The target is a DUF3168 domain-containing protein from Pasteurella, possibly just one domain of it, and the starting design is a 64-residue minibinder.

Target: MNLLNVFKSHVISSNLFSLFQVQLHQWKDNGDKKSEYIVFQNNGGTPIRDGLSSESYIIISIIGSAQSGYSVATKANELIEFVKKNAITEFGYIENMGGVPSPIFTSDNRMTMQLQFRIVHDN

Starting design: NNIEGMSPKELKQYKLESLSSLARKFWREYAEARKRGDSIERIESLYSLAAQAHDIYYAVADSN

Structure prediction before any mutation:
Amino acid sequence: MNLLNVFKSHVISSNLFSLFQVQLHQWKDNGDKKSEYIVFQNNGGTPIRDGLSSESYIIISIIGSAQSGYSVATKANELIEFVKKNAITEFGYIENMGGVPSPIFTSDNRMTMQLQFRIVHDN
Amino acid sequence: NNIEGMSPKELKQYKLESLSSLARKFWREYAEARKRGDSIERIESLYSLAAQAHDIYYAVADSN
């Protein structure tokens, strides 16, 4: 199972990010400062216990346009609420770690927020 | 564990860790039951237990 892709599909199914560019593994900034991005990245995990389940960590970066900084925080809250209400899935049990973090700004002053999730999953 | 000596904050954290552990445990059992092809009643019961632990976790997390 490719957990990153399955988790991305789960989040995208919310329709919260329909106007965002969806990227995996790293943010690829095209230079268009009107674009908004949601980026899914593996952040490690423990191939822990028994062959029955594992724990994996995923970071979601929400990156605003030059004009939409306020929307990044709103989107972060909406994503956390979506996960709270849709945490039990066929591929895993999803937990948000740390809530809404302090924003990080790019060198050209676009707001970003990185959300952390732990997923208990099979295989 | 000294529950009688816990501060309110320590008690809250203890409850949260317990509920998170329980939700993960029931999800794991649910996944195993699906793989084994257990009865629909058992699969649904395990899902419900995971969901209850998850809901209680957030009720506790959102309280004082």

All structures here are modeled, so read every effect on binding as a prediction, not a measurement.

The binder lays two helices against the target's strands and loops. From helix 1, A23, R24 and W27 rest on target Y93, while R24 pairs with target E95 and R34 reaches target E90. From helix 2, Y47 meets target I88, and H54, Y58 and D62 gather around target K84. Each step is compared with the reference, the best design so far.

## Step 1: K35R and I56T

Binder K35, on helix 1, lies against target D122 and forms a salt bridge with it. I56, on helix 2, has no lasting target contact. What do arginine and threonine do here?

Prediction: The pair greatly strengthens modeled binding, and both substitutions enter the reference. R35 keeps the salt bridge, leans on target L52 and hydrogen-bonds to its backbone, while T56 stays off the interface. Arginine's broader hydrogen-bonding group may explain the gain, but neither substitution is tested alone.

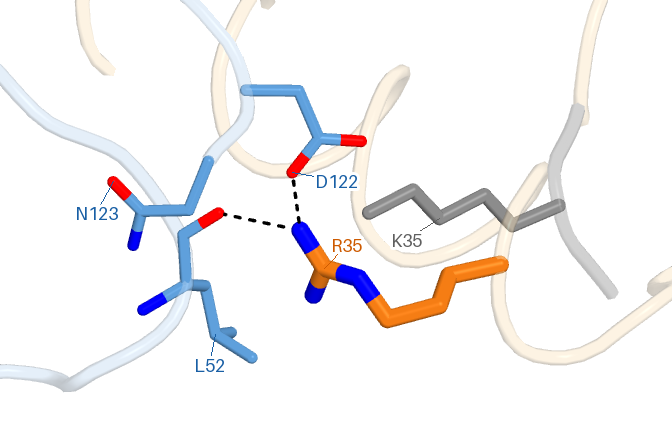
K35R beside target L52, D122 and N123, with the old side chain gray, the new one orange and target residues blue. Each close-up shows one of several predicted models, with close polar atoms joined by dashes; the description keeps to bonds found in a majority of the models.

## Step 2: A51K

Binder A51, on helix 2, only grazes target I88. How does a long, positive side chain fare?

Prediction: The variant is far inferior by the score. K51 finds no stable partner, and a bulky, charged group may fit poorly beside the nonpolar I88.

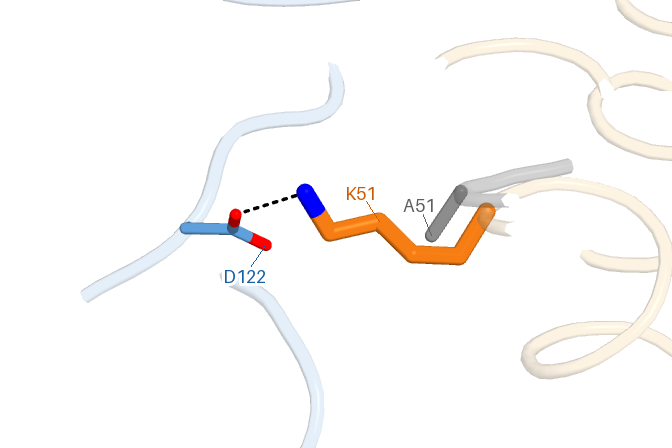
A51K with target D122, the old binder overlaid on the new pose.

## Step 3: R34N and Y58R

Binder R34 hydrogen-bonds to the backbone of target E90, and Y58 rests against target K84. What follows when both change?

Prediction: By the model, this design is much less likely to bind, and it has no reliable placement. Asparagine may be too short to reach E90, and R58 may repel K84.

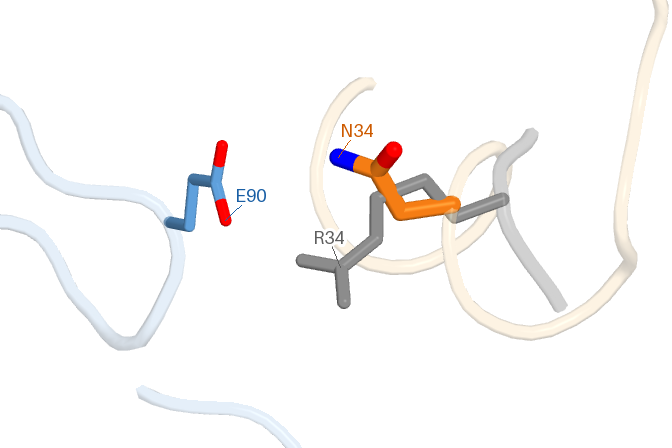
R34N near target E90, overlaid on the reference pose.

## Step 4: R28N and E32D

On helix 1 of the reference, R28 lies against target I48 and V120, and E32 brushes target L52. What does shortening both do?

Prediction: Binding is expected to weaken sharply. N28 hydrogen-bonds to target S53 but gives up the nonpolar contacts, while D32 still skims L52. Losing arginine's long stem is a plausible cause, though D32 may contribute.

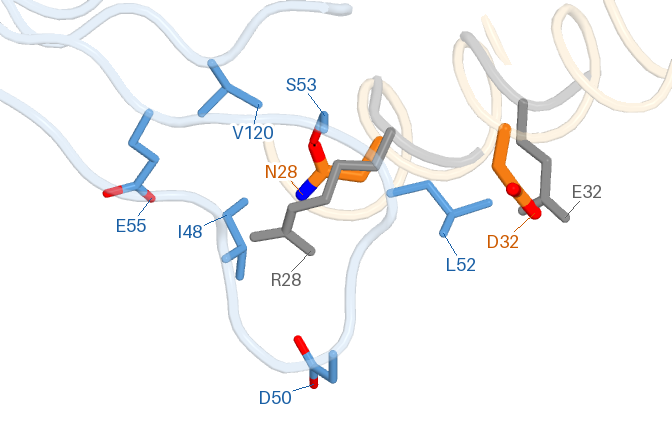
R28N and E32D among target I48, L52, S53 and V120.

## Step 5: R28K and Y47M

Binder R28 touches target I48 and V120. Y47 covers target I88 and T89 and hydrogen-bonds to the I88 backbone. How do lysine and methionine compare?

Prediction: The pair is predicted to be strongly deleterious, leaving the binder's position uncertain. Methionine lacks tyrosine's ring and hydroxyl, and lysine lacks arginine's flat tip. Either loss could matter.

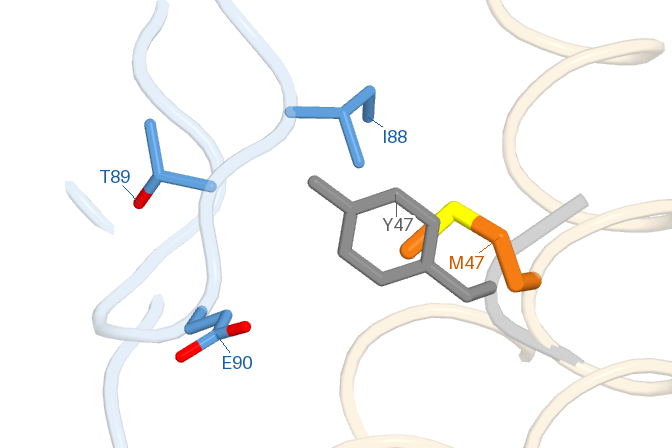
Y47M near target I88, T89 and E90, overlaid on the reference pose.

## Step 6: E32L and R35M

Binder E32 is in faint contact with target L52, while R35 engages both L52 and target D122. What happens when both turn nonpolar?

Prediction: The score rates this variant far inferior, and no dependable complex emerges. Methionine cannot form the salt bridge to D122, which may be the cause, though L32 is not tested separately.

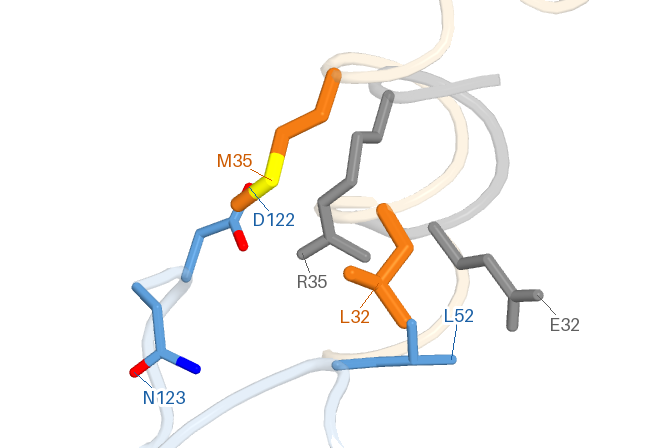
R35M and E32L near target L52, D122 and N123, overlaid on the reference pose.

## Step 7: E4S

Binder E4 sits in a loop near the N-terminus, with no persistent target contact. Does its charge matter?

Prediction: The substitution is neutral in the model and is not kept. S4 also stays clear of the target, which probably explains why little changes.

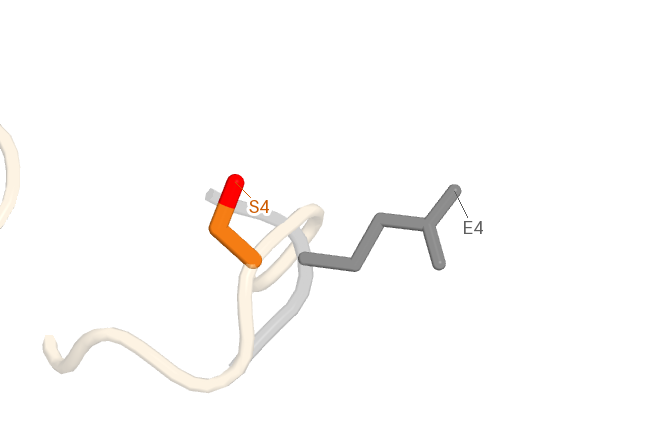
E4S, the old binder overlaid on the new pose, with no target residue close enough to draw.

## Step 8: W27L and A50M

Binder W27 spreads over target F91, G92, Y93, V120, H121 and D122 and hydrogen-bonds to the T89 backbone. A50, on helix 2, grazes target I88. What comes of shrinking one and enlarging the other?

Prediction: Modeled binding weakens greatly, and the binder cannot be placed with confidence. Leucine offers neither tryptophan's broad face nor its ring NH, making it the likelier cause.

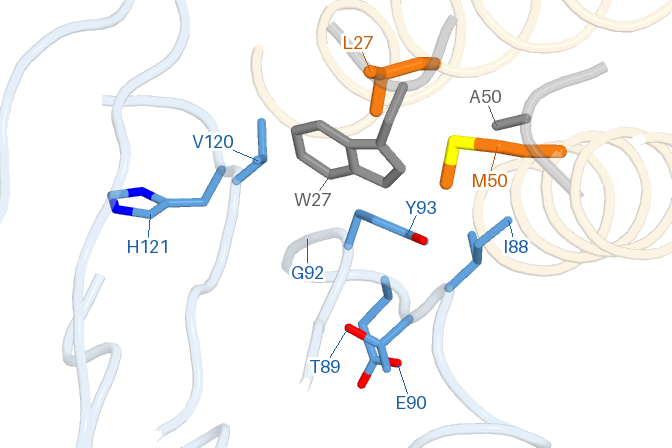
W27L and A50M by target I88, T89, Y93 and V120.

## Step 9: W27Q

Binder W27 both covers that patch and donates a hydrogen bond to target T89. What does glutamine, a smaller donor, do?

Prediction: The design is much less likely to bind, by the model. Q27 keeps the hydrogen bond and touches target I88, G92 and Y93, but loses F91, V120, H121 and D122. Binder R24 also loses its salt bridge to target E95, and new bridges from R28 to target D50 and R34 to target E90 do not compensate. The ring's breadth seems to matter beyond its hydrogen bond.

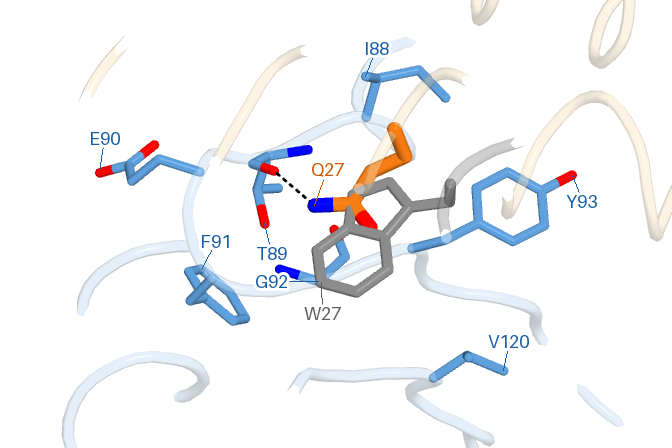
W27Q among target T89, F91, Y93 and V120.

## Step 10: S45E

Binder S45, on helix 2, makes no regular contact with the target. What does a negative charge do there?

Prediction: The substitution is predicted to be beneficial and joins the reference. E45 stays off the target too, but binder S20 gains a hydrogen bond to target R118, and R34 gains a salt bridge to target E90. Glutamate favors helices more than serine does and may steady the binder, though the contacts show no direct link.

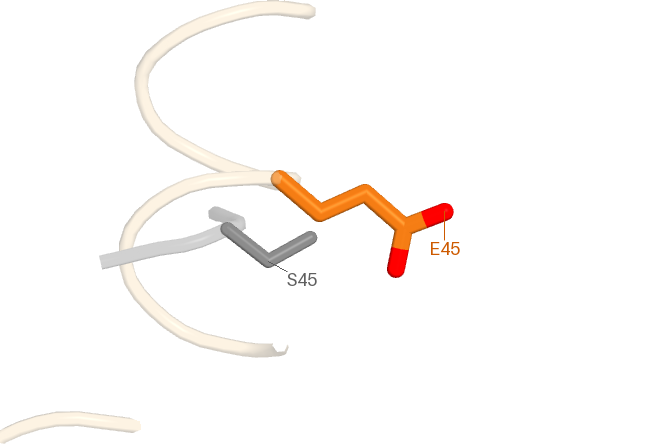
S45E, with no target residue close enough to draw.

## Step 11: R28M and R34P

Binder R28 now rests on target V120, and R34 holds target E90 through packing, a backbone hydrogen bond and a salt bridge. How do methionine and proline fare?

Prediction: They are expected to weaken binding severely, and the model settles on no clear arrangement. Proline cannot make R34's polar contacts and tends to break helices, although M28 may share the blame.

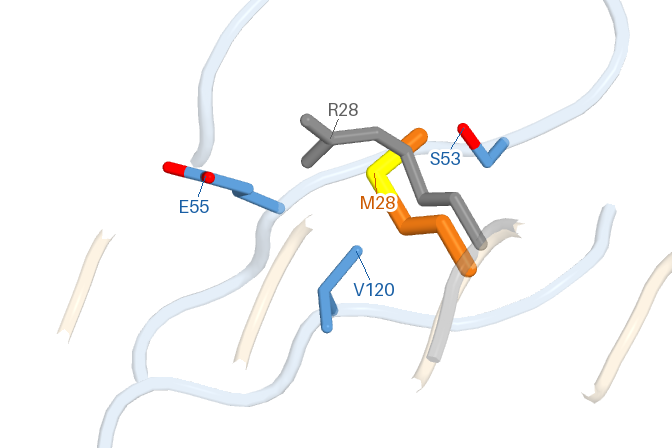
R28M near target S53, E55 and V120, overlaid on the reference pose.

## Step 12: Y47V and Y58N

On helix 2, Y47 leans on target I88 and Y58 on target K84. What happens with smaller side chains?

Prediction: The result is inferior by the score. The binder sits differently, with V47 against target I88, G92 and Y93 and N58 hydrogen-bonded to target E55. One or both rings may help set its orientation.

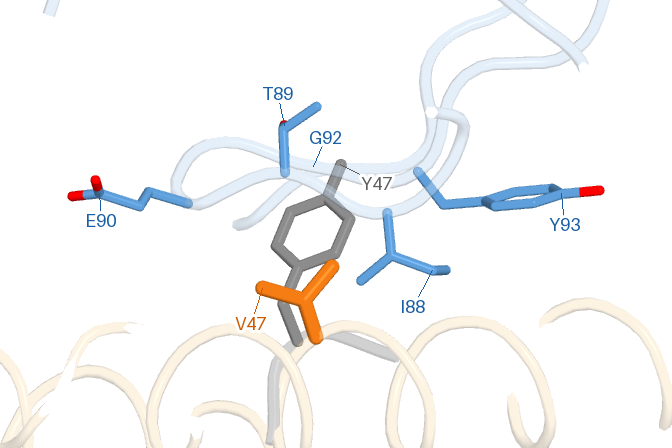
Y47V with target I88, G92 and Y93, the old binder overlaid on the new pose.

## Step 13: R35K and A51E

Binder R35 pairs with target D122, and A51 lightly touches target I88. What do lysine and glutamate bring?

Prediction: Binding becomes far less likely in the model, with no trustworthy pose. The starting design docks with K35, so suspicion falls more on E51. Together with A51K, this suggests that position 51 tolerates long, charged side chains poorly.

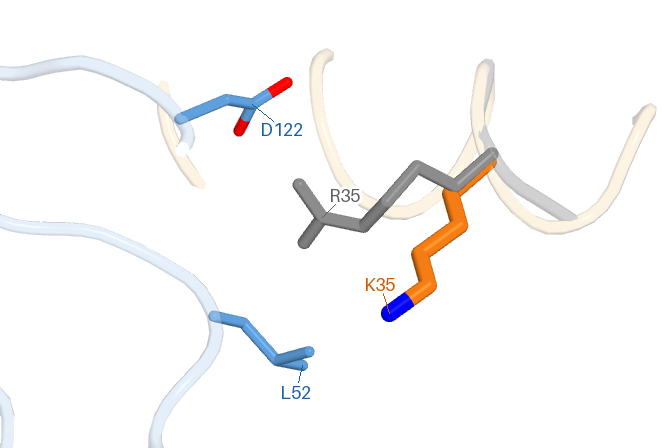
R35K near target L52 and D122, overlaid on the reference pose.

## Step 14: W27L and R34K

Binder W27 covers the patch around target Y93, and R34 grips target E90. What if the first stays nonpolar and the second positive?

Prediction: The combination is strongly deleterious in the model, and the docking is unresolved. Both variants containing L27 fare this way, which points to the missing ring without clearing K34.

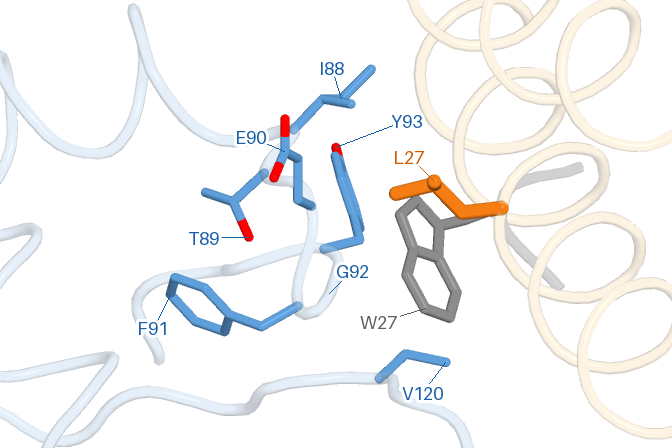
W27L among target T89, F91, Y93 and V120.

## Step 15: W27K

Binder W27 lies across target F91, G92, Y93, V120 and H121. How does lysine alone do in its place?

Prediction: A large drop in binding is computed, with no well-defined complex. A thin, charged chain probably cannot cover this largely nonpolar patch.

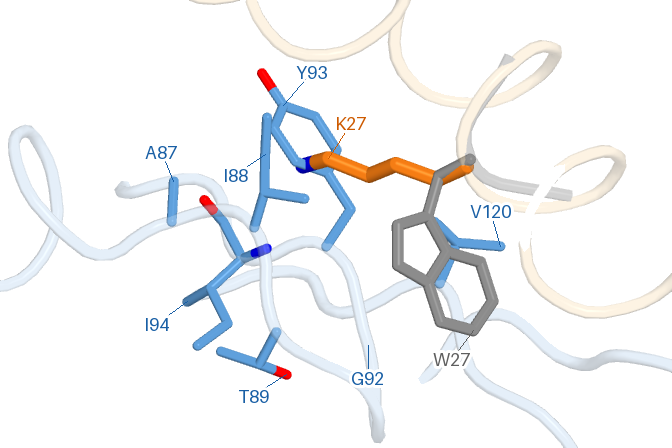
W27K near target T89, Y93 and V120, overlaid on the reference pose.

## Step 16: A50L

Binder A50 just reaches target I88. What does a larger nonpolar side chain do?

Prediction: The score is essentially unchanged, so the reference stands. L50 nestles against target I88 and Y93, but binder H54 loses contact with target A87. The gain and loss may cancel.

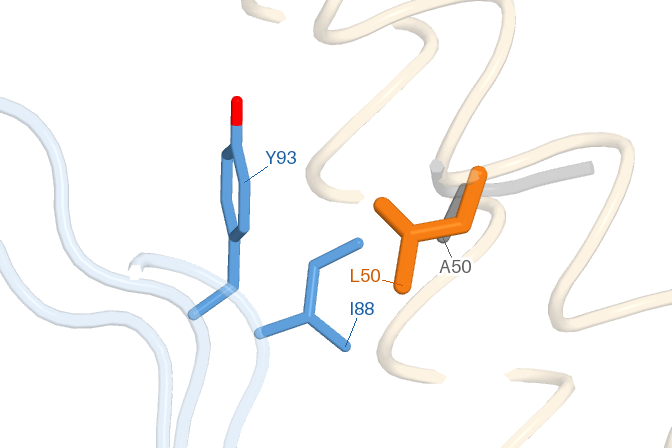
A50L beside target I88 and Y93.

## The final design

The best design carries K35R, S45E and I56T. By the score it is far superior to the start, and its interface is modeled with confidence.

Final design: NNIEGMSPKELKQYKLESLSSLARKFWREYAEARRRGDSIERIEELYSLAAQAHDTYYAVADSN

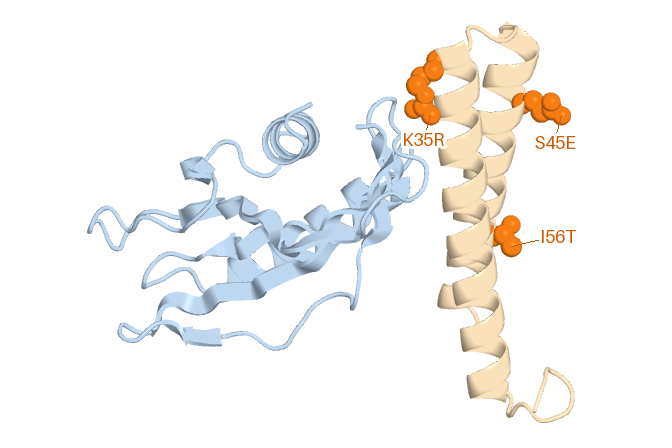
The final complex, target pale blue and binder pale orange, with substituted side chains as orange spheres.

## What this target wants

The predictions favor tryptophan at binder position 27, covering the patch around target Y93 and V120 and hydrogen-bonding to the T89 backbone. Around it they favor arginines: R28 on target V120, R34 at target E90 and R35 at target D122. On helix 2 they favor tyrosines at 47 and 58, against target I88 and K84. The evidence for these arginines and tyrosines comes from paired substitutions, so it is less certain. Binder S20, A23, R24, H54 and D62 also carry the interface but remain untested.

Away from the contact surface, the model prefers glutamate to serine at binder position 45, and position 50 at the edge accepts alanine or leucine. The predictions argue against smaller side chains at 27, long charged ones at 51, and giving up the positive charges that face the target's acidic residues.